The surface this binder covers, on an IDEAL domain-containing protein from Bacillaceae, includes an exposed strand edge, a shallow hydrophobic patch beside it, and a helical face rich in nonpolar side chains.

Target sequence: MDLIVSSENGIKVECLEYGYKKENLVSHSKTLQCGDVLTVSNKGKYVVGVGWFVLISVNKKIKDYMWTKELEEAIHSNKTMPIIDCMLDYFNVSFQLDRALESRNKQLFLSLSEKKTKLSFLYNRISGKLPVGL

Starting binder: MPTKEELLEEAQRELDEIEFDIEDAEDGEEPSEEDFEEGERILRRWWFSYFSRRAILRRFLRRNFS

Computed backbone of the complex, before any changes:
């Protein structure tokens, strides 16, 4: 499962270094930047009194166990999105731009053009992972 | 064309094929059965949402680009 950081200010997540309970937990804060691609694995670790950390790779390179609470908050606050949703949004805005041109609605066209600029940046970060044969 | 129900059934089949590897941190105390089930429930919810979205995208691409 792949997510992309869509927040311009990025997100901060706590990463597990070691420890198995709240009293001996050692963690560090990691800032993920806008356009970072997160690959969520099927692997997790439990820390008593804190909760679950899931193994995530950033841009297919760095792997850390990240606190699930903060990841859920980021998903629900639209600071990260599934790459699938980013692709759908990109295609949808592209269709809306064509309709704005056909209707000669200059204000709508300029608004959609700004929206597409950000989506194009995110889309280019994920285009090599598209399920294009599907 | 697959129905919404058929797409959700496909997503459920893909989820059922995933084996979650949830373990103690660094040979610590084992999580309780309830804590283990919570971890699985969180991951299953994320993966099901992802597979459902992917099925919708595949349908969209087949309709508009095939």
């Amino acid at each position: 499962m792949d997510l992309i950081v869509s927040s311009e200010n990025g997100i901060k997540v706590e990463c597990l270094e070691y420890g198995y309970k709240k009293e001996n937990l050692v963690s560090h804060s990691k800032t993920l930047q806008c356009g970072d691609v997160l690959t969520v694995s099927n692997k997790g670790k439990y820390v008593v009194g804190v909760g679950w950390f899931v193994l995530i790779s950033v841009n297919k390179k760095i792997k850390d166990y990240m606190w699930t609470k903060e990841l859920e908050e980021a998903i629900h606050s639209n600071k990260t999105m599934p790459i699938i949703d980013c692709m759908l949004d990109y295609f949808n805005v592209s269709f809306q731009l064509d309709r704005a041109l056909e209707s000669r609605n200059k204000q709508l066209f300029l608004s959609l053009s700004e929206k597409k600029t950000k989506l194009s940046f995110l889309y280019n970060r994920i285009s090599g992972k598209l399920p294009v044969g599907l | 064309m697959p129905t919404k129900e058929e797409l959700l059934e496909e997503a459920q089949r893909e989820l059922d094929e995933i084996e979650f590897d949830i373990e103690d941190a660094e040979d610590g105390e084992e999580p309780s059965e309830e804590d283990f089930e919570e971890g699985e429930r969180i991951l299953r919810r994320w993966w099901f949402s992802y597979f459902s979205r992917r099925a919708i995208l595949r349908r969209f691409l087949r309709r508009n680009f095939s």

Every structure and every change in binding described here is a computer prediction, not a measurement. At the start, binder residues 21 to 23 pair with the target strand around Gly44, while the binder's second helix lies across the patch and the helical face. Each design is compared with the parent, the best design up to that point.

What happens when I22L and G28P are made together?

Result: The pair is predicted to be harmful. In the parent, binder Ile22 rests on target Trp52, and loop residue Gly28 grazes target Tyr20. The mutant cannot be placed reliably. Proline may restrict a loop that needs glycine's freedom, but the two effects cannot be separated.

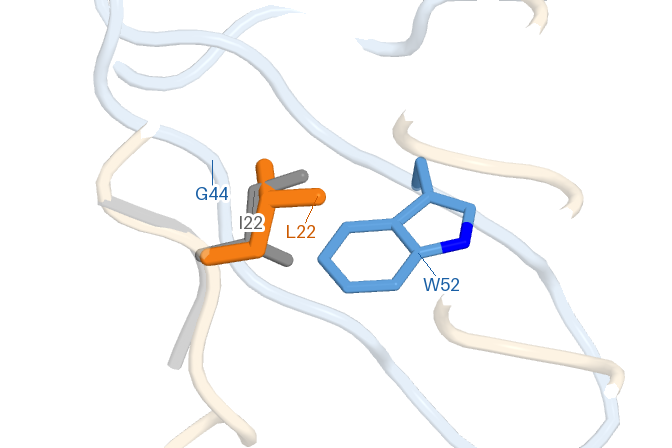
I22L near target Gly44 and Trp52, with the old side chain gray, the new one orange and target residues blue. These views use one predicted model apiece and draw its polar contacts as dashes; some don't hold up in repeat predictions, and the text doesn't count them.

How does the binder fare with E26D, G28P and L57F?

Result: It underperforms in silico. The parent's Glu26 lies against target Tyr18, and its Leu57 against target Ile84, Met87, Leu88 and Pro131. The new contacts are too uncertain to read. G28P is shared with the previous design, which makes it a suspect without proving anything.

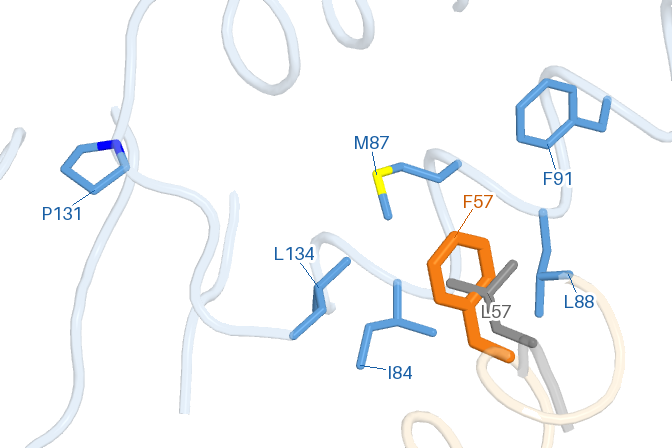
L57F among target Ile84, Met87, Leu88 and Phe91.

What do R45Y and R58D do to the second helix?

Result: The design is predicted to bind more weakly. Binder Arg45 gives up its salt bridge to target Glu72, and Arg58 its contact with target Leu134. Neither replacement keeps a steady partner, and the lost charge pairing is a plausible cost.

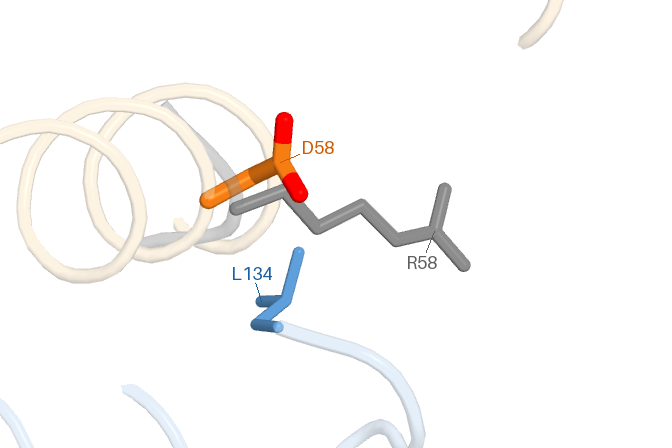
R58D beside target Leu134.

What about L57F paired with R62Y?

Result: These mutations are predicted to destabilize the complex. Binder Phe57 keeps target Ile84 and Met87 but trades Leu88 and Pro131 for Phe91 and Leu134. Tyr62 loses the arginine's faint touch on target Leu134. Farther away, binder Glu23 and Ala25 lose backbone hydrogen bonds to target Tyr46, which may matter more.

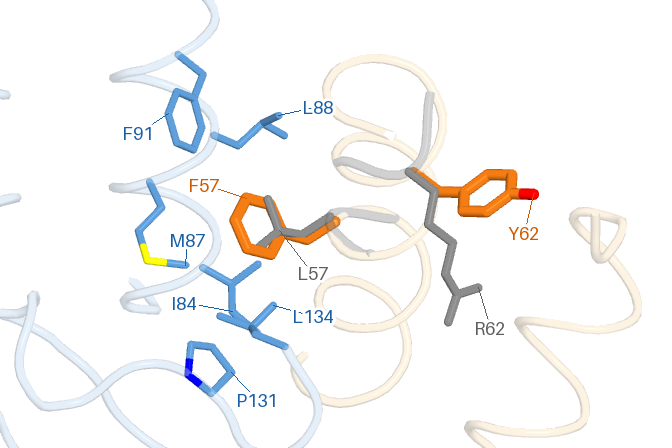
L57F and R62Y with target Ile84, Met87, Phe91 and Leu134.

Suppose D21R accompanies R45Y?

Result: The design is predicted to bind far more weakly, and its position on the target is unresolved. The parent's Asp21 bonds through its backbone to target Asn42 and Gly44 and lies against Lys43. An arginine there could be repelled by that lysine, while binder Tyr45 cannot form the salt bridge to target Glu72.

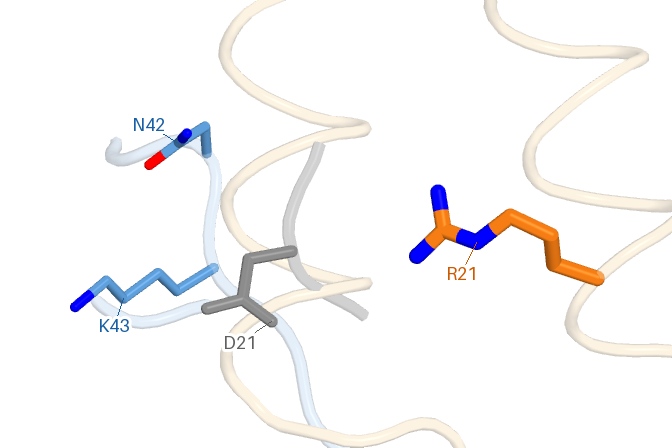
D21R near target Asn42 and Lys43, with the mutant laid onto the parent's pose.

What follows from R41A, L43F and L57F?

Result: This design outperforms in silico and becomes the parent. Binder Phe43 keeps the leucine's contact with target Val54 and also reaches Asn42, perhaps filling the patch better. Phe57 sits on target Ile84, Met87 and Leu88, while position 41 has no lasting contact before or after. Since L57F also appears in two weaker designs, its own contribution is unclear.

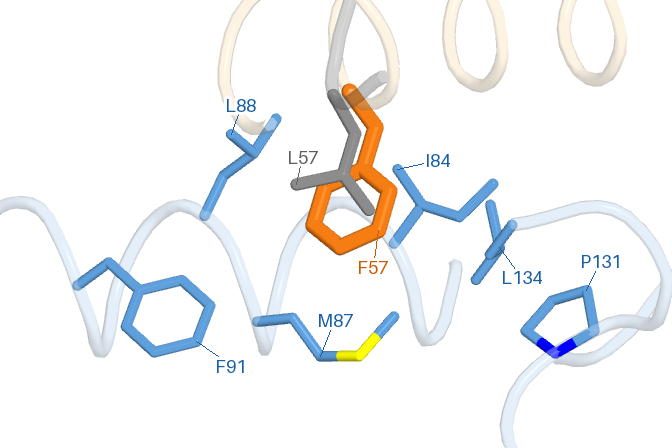
L57F against target Ile84, Met87 and Leu88.

How does the new parent respond to F43Y, W46N and R54V?

Result: The combination is predicted to be very harmful, leaving no dependable arrangement. Binder Trp46 spans target Met1, Val40, Val54, Thr68, Leu71 and Glu72 in the parent, hydrogen-bonding to the last. A small, polar asparagine probably cannot replace it. The other mutations add a hydroxyl at binder position 43 and shorten the side chain that meets target Ile84.

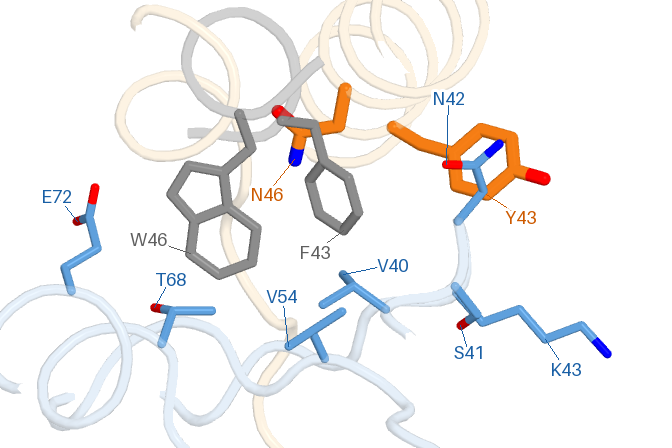
W46N and F43Y near target Val40, Asn42, Val54 and Glu72, with the mutant laid onto the parent's pose.

And if the mutations are E29L, I42D and I56Y?

Result: The design underperforms badly in silico, with no trustworthy placement. Leucine cannot keep binder Glu29's salt bridge to target Lys21. Binder Ile42 only brushes target Thr68 and Glu72, but an aspartate there could repel the glutamate. Binder Ile56 makes just a marginal contact with target Leu88.

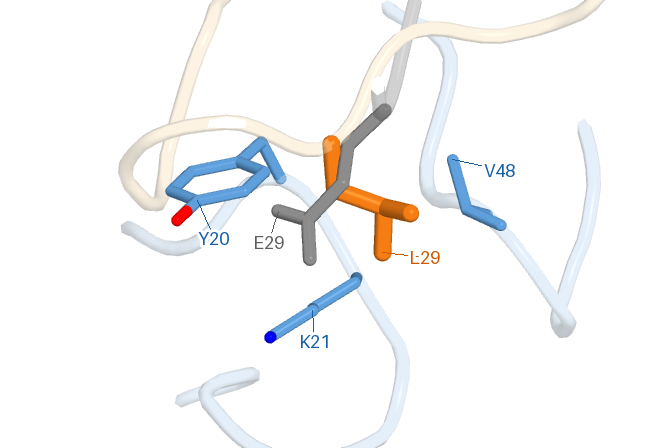
E29L near target Tyr20 and Lys21, with the mutant laid onto the parent's pose.

What comes of E29V with F57W?

Result: The pair is predicted to be harmless but no improvement, so the parent stays. Binder Val29 keeps target Tyr20 and loses the Lys21 salt bridge, while Trp57 adds target Phe91 to the phenylalanine's contacts. Either the changes offset each other or neither matters much, so that salt bridge seems dispensable.

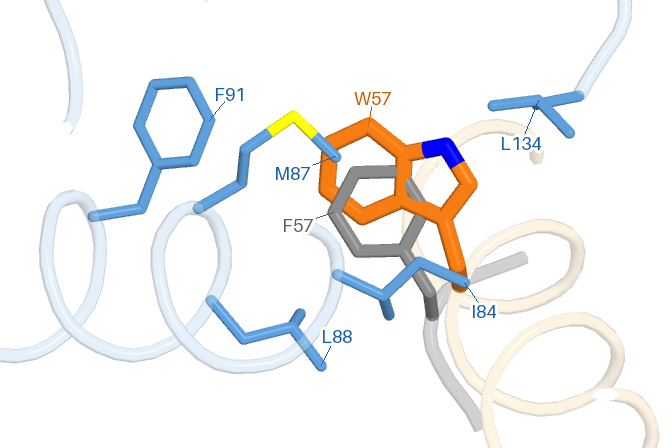
F57W among target Ile84, Met87, Leu88 and Phe91.

Where do D21E, R45P and F60Y take the design?

Result: They are predicted to destabilize the complex severely, and the resulting contacts are uncertain. The parent's Asp21 pairs with target Lys45, and its Phe60 lies on target Leu88, Phe91 and Phe95. Both replacements are conservative. Proline at binder position 45, however, removes the bridge to target Glu72 and probably disrupts the helix next to Trp46.

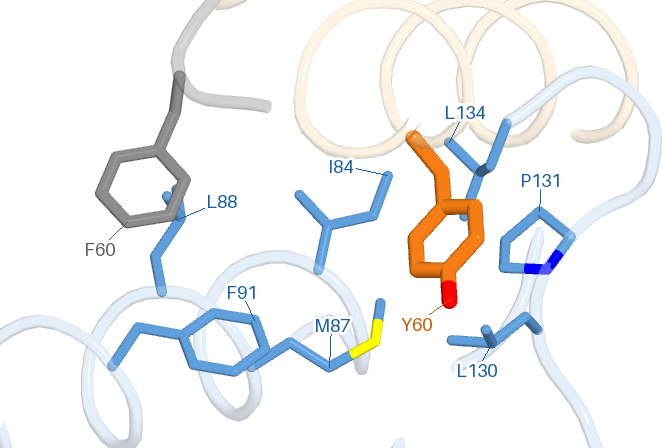
F60Y near target Leu88 and Phe91, with the mutant laid onto the parent's pose.

What is the effect of D24P, E26D and Y50S?

Result: This design is predicted to bind more tightly and takes over as parent. Binder Asp26 exchanges the glutamate's hydrogen bond to target Tyr20 for one to the Gly19 backbone, and contacts Tyr18. Pro24, like the aspartate before it, hardly meets the target, though it may stiffen the strand's end. Ser50 retains target Met1 but loses Ile84. No single mutation can take the credit.

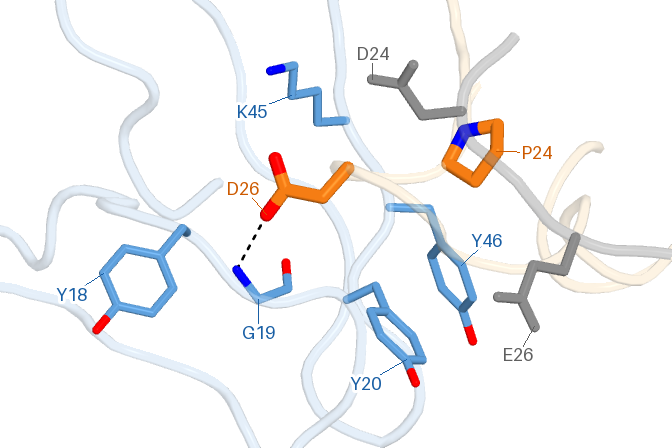
E26D and D24P near target Tyr18, Gly19, Tyr20 and Tyr46, with the old binder laid onto the new pose.

How do E19T and I22L play out?

Result: The pair is predicted to be helpful and is carried forward. Binder Thr19 preserves a backbone hydrogen bond to target Asn42, and Leu22 still rests on target Trp52. Binder Trp47 newly reaches target Asn42, but the contacts explain little of the gain. I22L is evidently tolerated in this setting, without G28P.

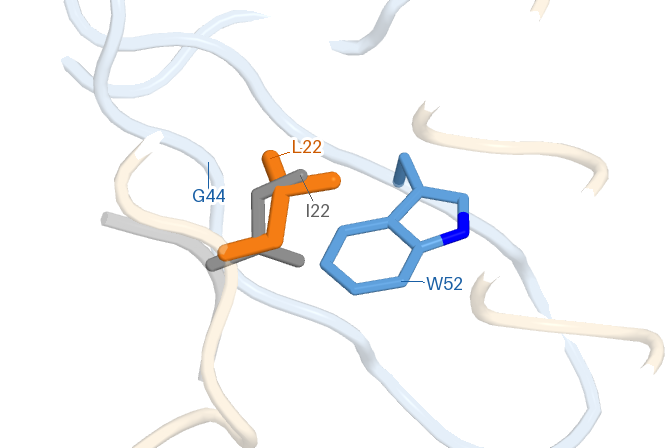
I22L beside target Gly44 and Trp52.

What if F36L, F57Y and F60Y replace three phenylalanines?

Result: Binding is predicted to be weaker. Binder Leu36 still meets target Trp52, but Tyr57 loses target Phe91 and Tyr60 loses Phe95. The added hydroxyls may suit this oily helical face poorly.

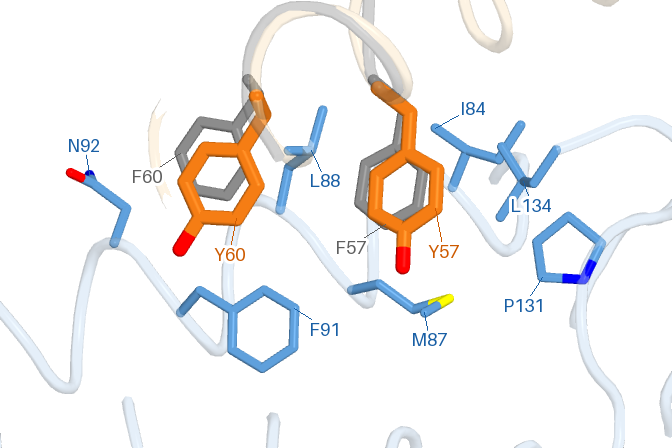
F57Y and F60Y with target Ile84, Met87, Leu88 and Phe91.

What do I42F and S50P bring?

Result: The design falls far short of the parent in silico. Binder Phe42 presses against target Val54, Thr68 and Glu72, where isoleucine made little contact. Meanwhile binder Trp46 loses target Val54, Thr68 and Leu71 and gains Ile75, suggesting that it is crowded out. Pro50 loses target Met1 and may also bend the helix.

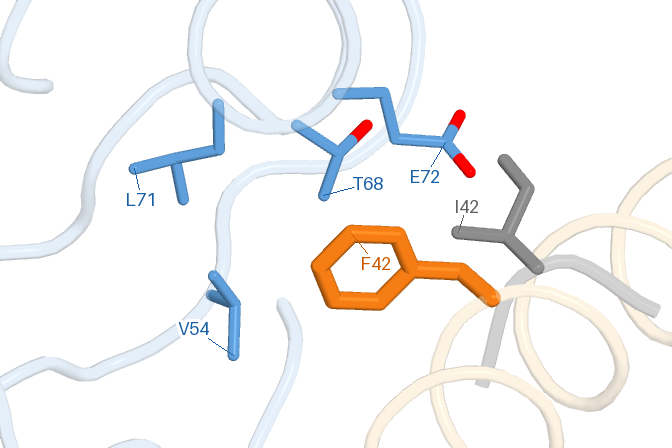
I42F near target Val54, Thr68, Leu71 and Glu72.

How does the interface take F20Y, F43V and F60M?

Result: The predicted binding is much weaker. Binder Val43 keeps target Asn42 but no longer reaches Lys43 or Val54. Tyr20 of the binder only skims target Asn42, where phenylalanine sat firmly, and Met60 loses target Phe95. Thinner packing at all these sites is the likely cost.

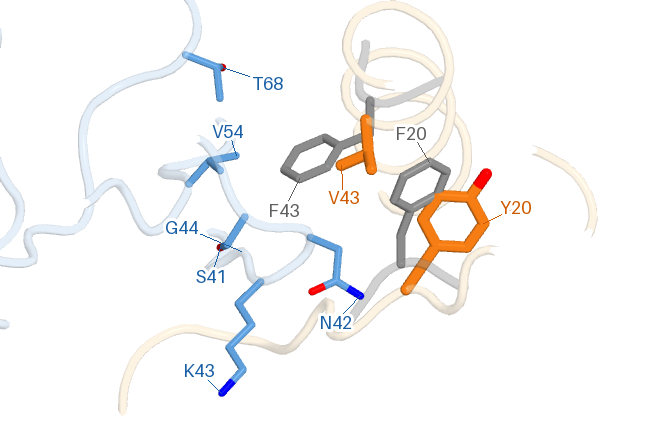
F43V and F20Y near target Asn42, Lys43 and Val54.

What happens with A25V, R45S and R53F?

Result: They are predicted to be strongly harmful, and no reliable complex emerges. The parent's Ala25 lies against target Tyr20 and Lys45 and bonds to the Tyr46 backbone, so valine may be too bulky. The other mutations remove the binder arginines that form salt bridges to target Glu72 and Asp85.

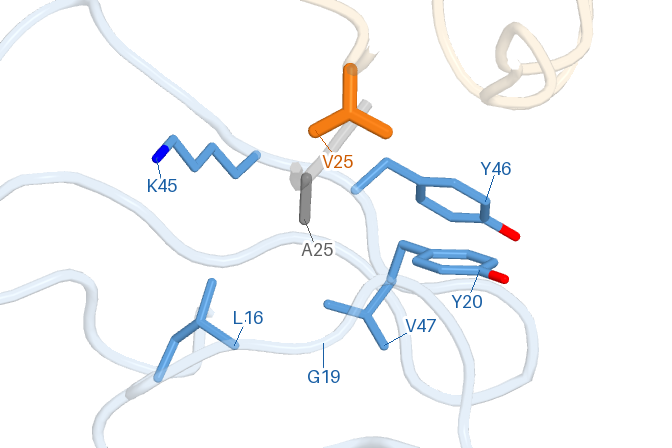
A25V near target Tyr20, Lys45 and Tyr46, with the mutant laid onto the parent's pose.

The best design overall carries E19T, I22L, D24P, E26D, R41A, L43F, Y50S and L57F. It is predicted to bind far more tightly than the starting binder, with a confidently modelled interface.

Final binder: MPTKEELLEEAQRELDEITFDLEPADDGEEPSEEDFEEGEAIFRRWWFSSFSRRAIFRRFLRRNFS

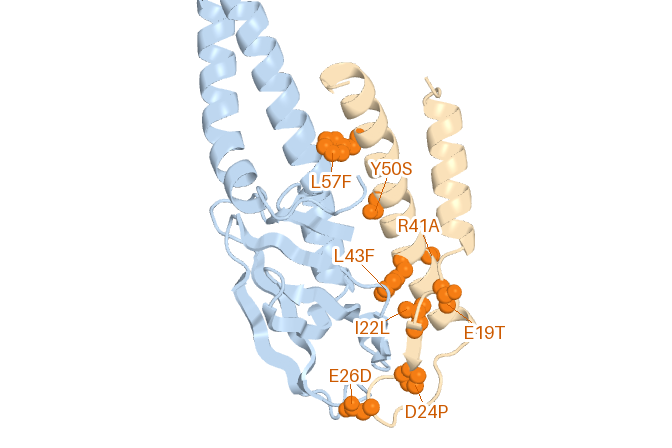
The final complex, with the target pale blue, the binder pale orange and side chains that differ from the start as orange spheres.

So what does this target want? Along its strand edge, the predictions favor backbone pairing from binder positions 21 to 25 with target Asn42, Gly44 and Tyr46. They favor aspartate at 21, a small residue at 25, and nonpolar side chains at 22 and 36 over target Trp52.

On the hydrophobic patch, they favor binder Trp46 with Phe43 beside it. Binder Arg45 and Arg53 complement target Glu72 and Asp85, and every design that replaces Arg45 underperforms in silico. On the helical face around target Ile84, Leu88, Phe91 and Phe95, they favor phenylalanine at binder positions 57 and 60, with tryptophan apparently tolerated at 57.

The predictions argue against proline within the second helix or at position 28, bulk or negative charge at 42, smaller residues at 43 and 46, and tyrosine at 57 and 60. Because every design combines mutations, these preferences for single positions remain inferences.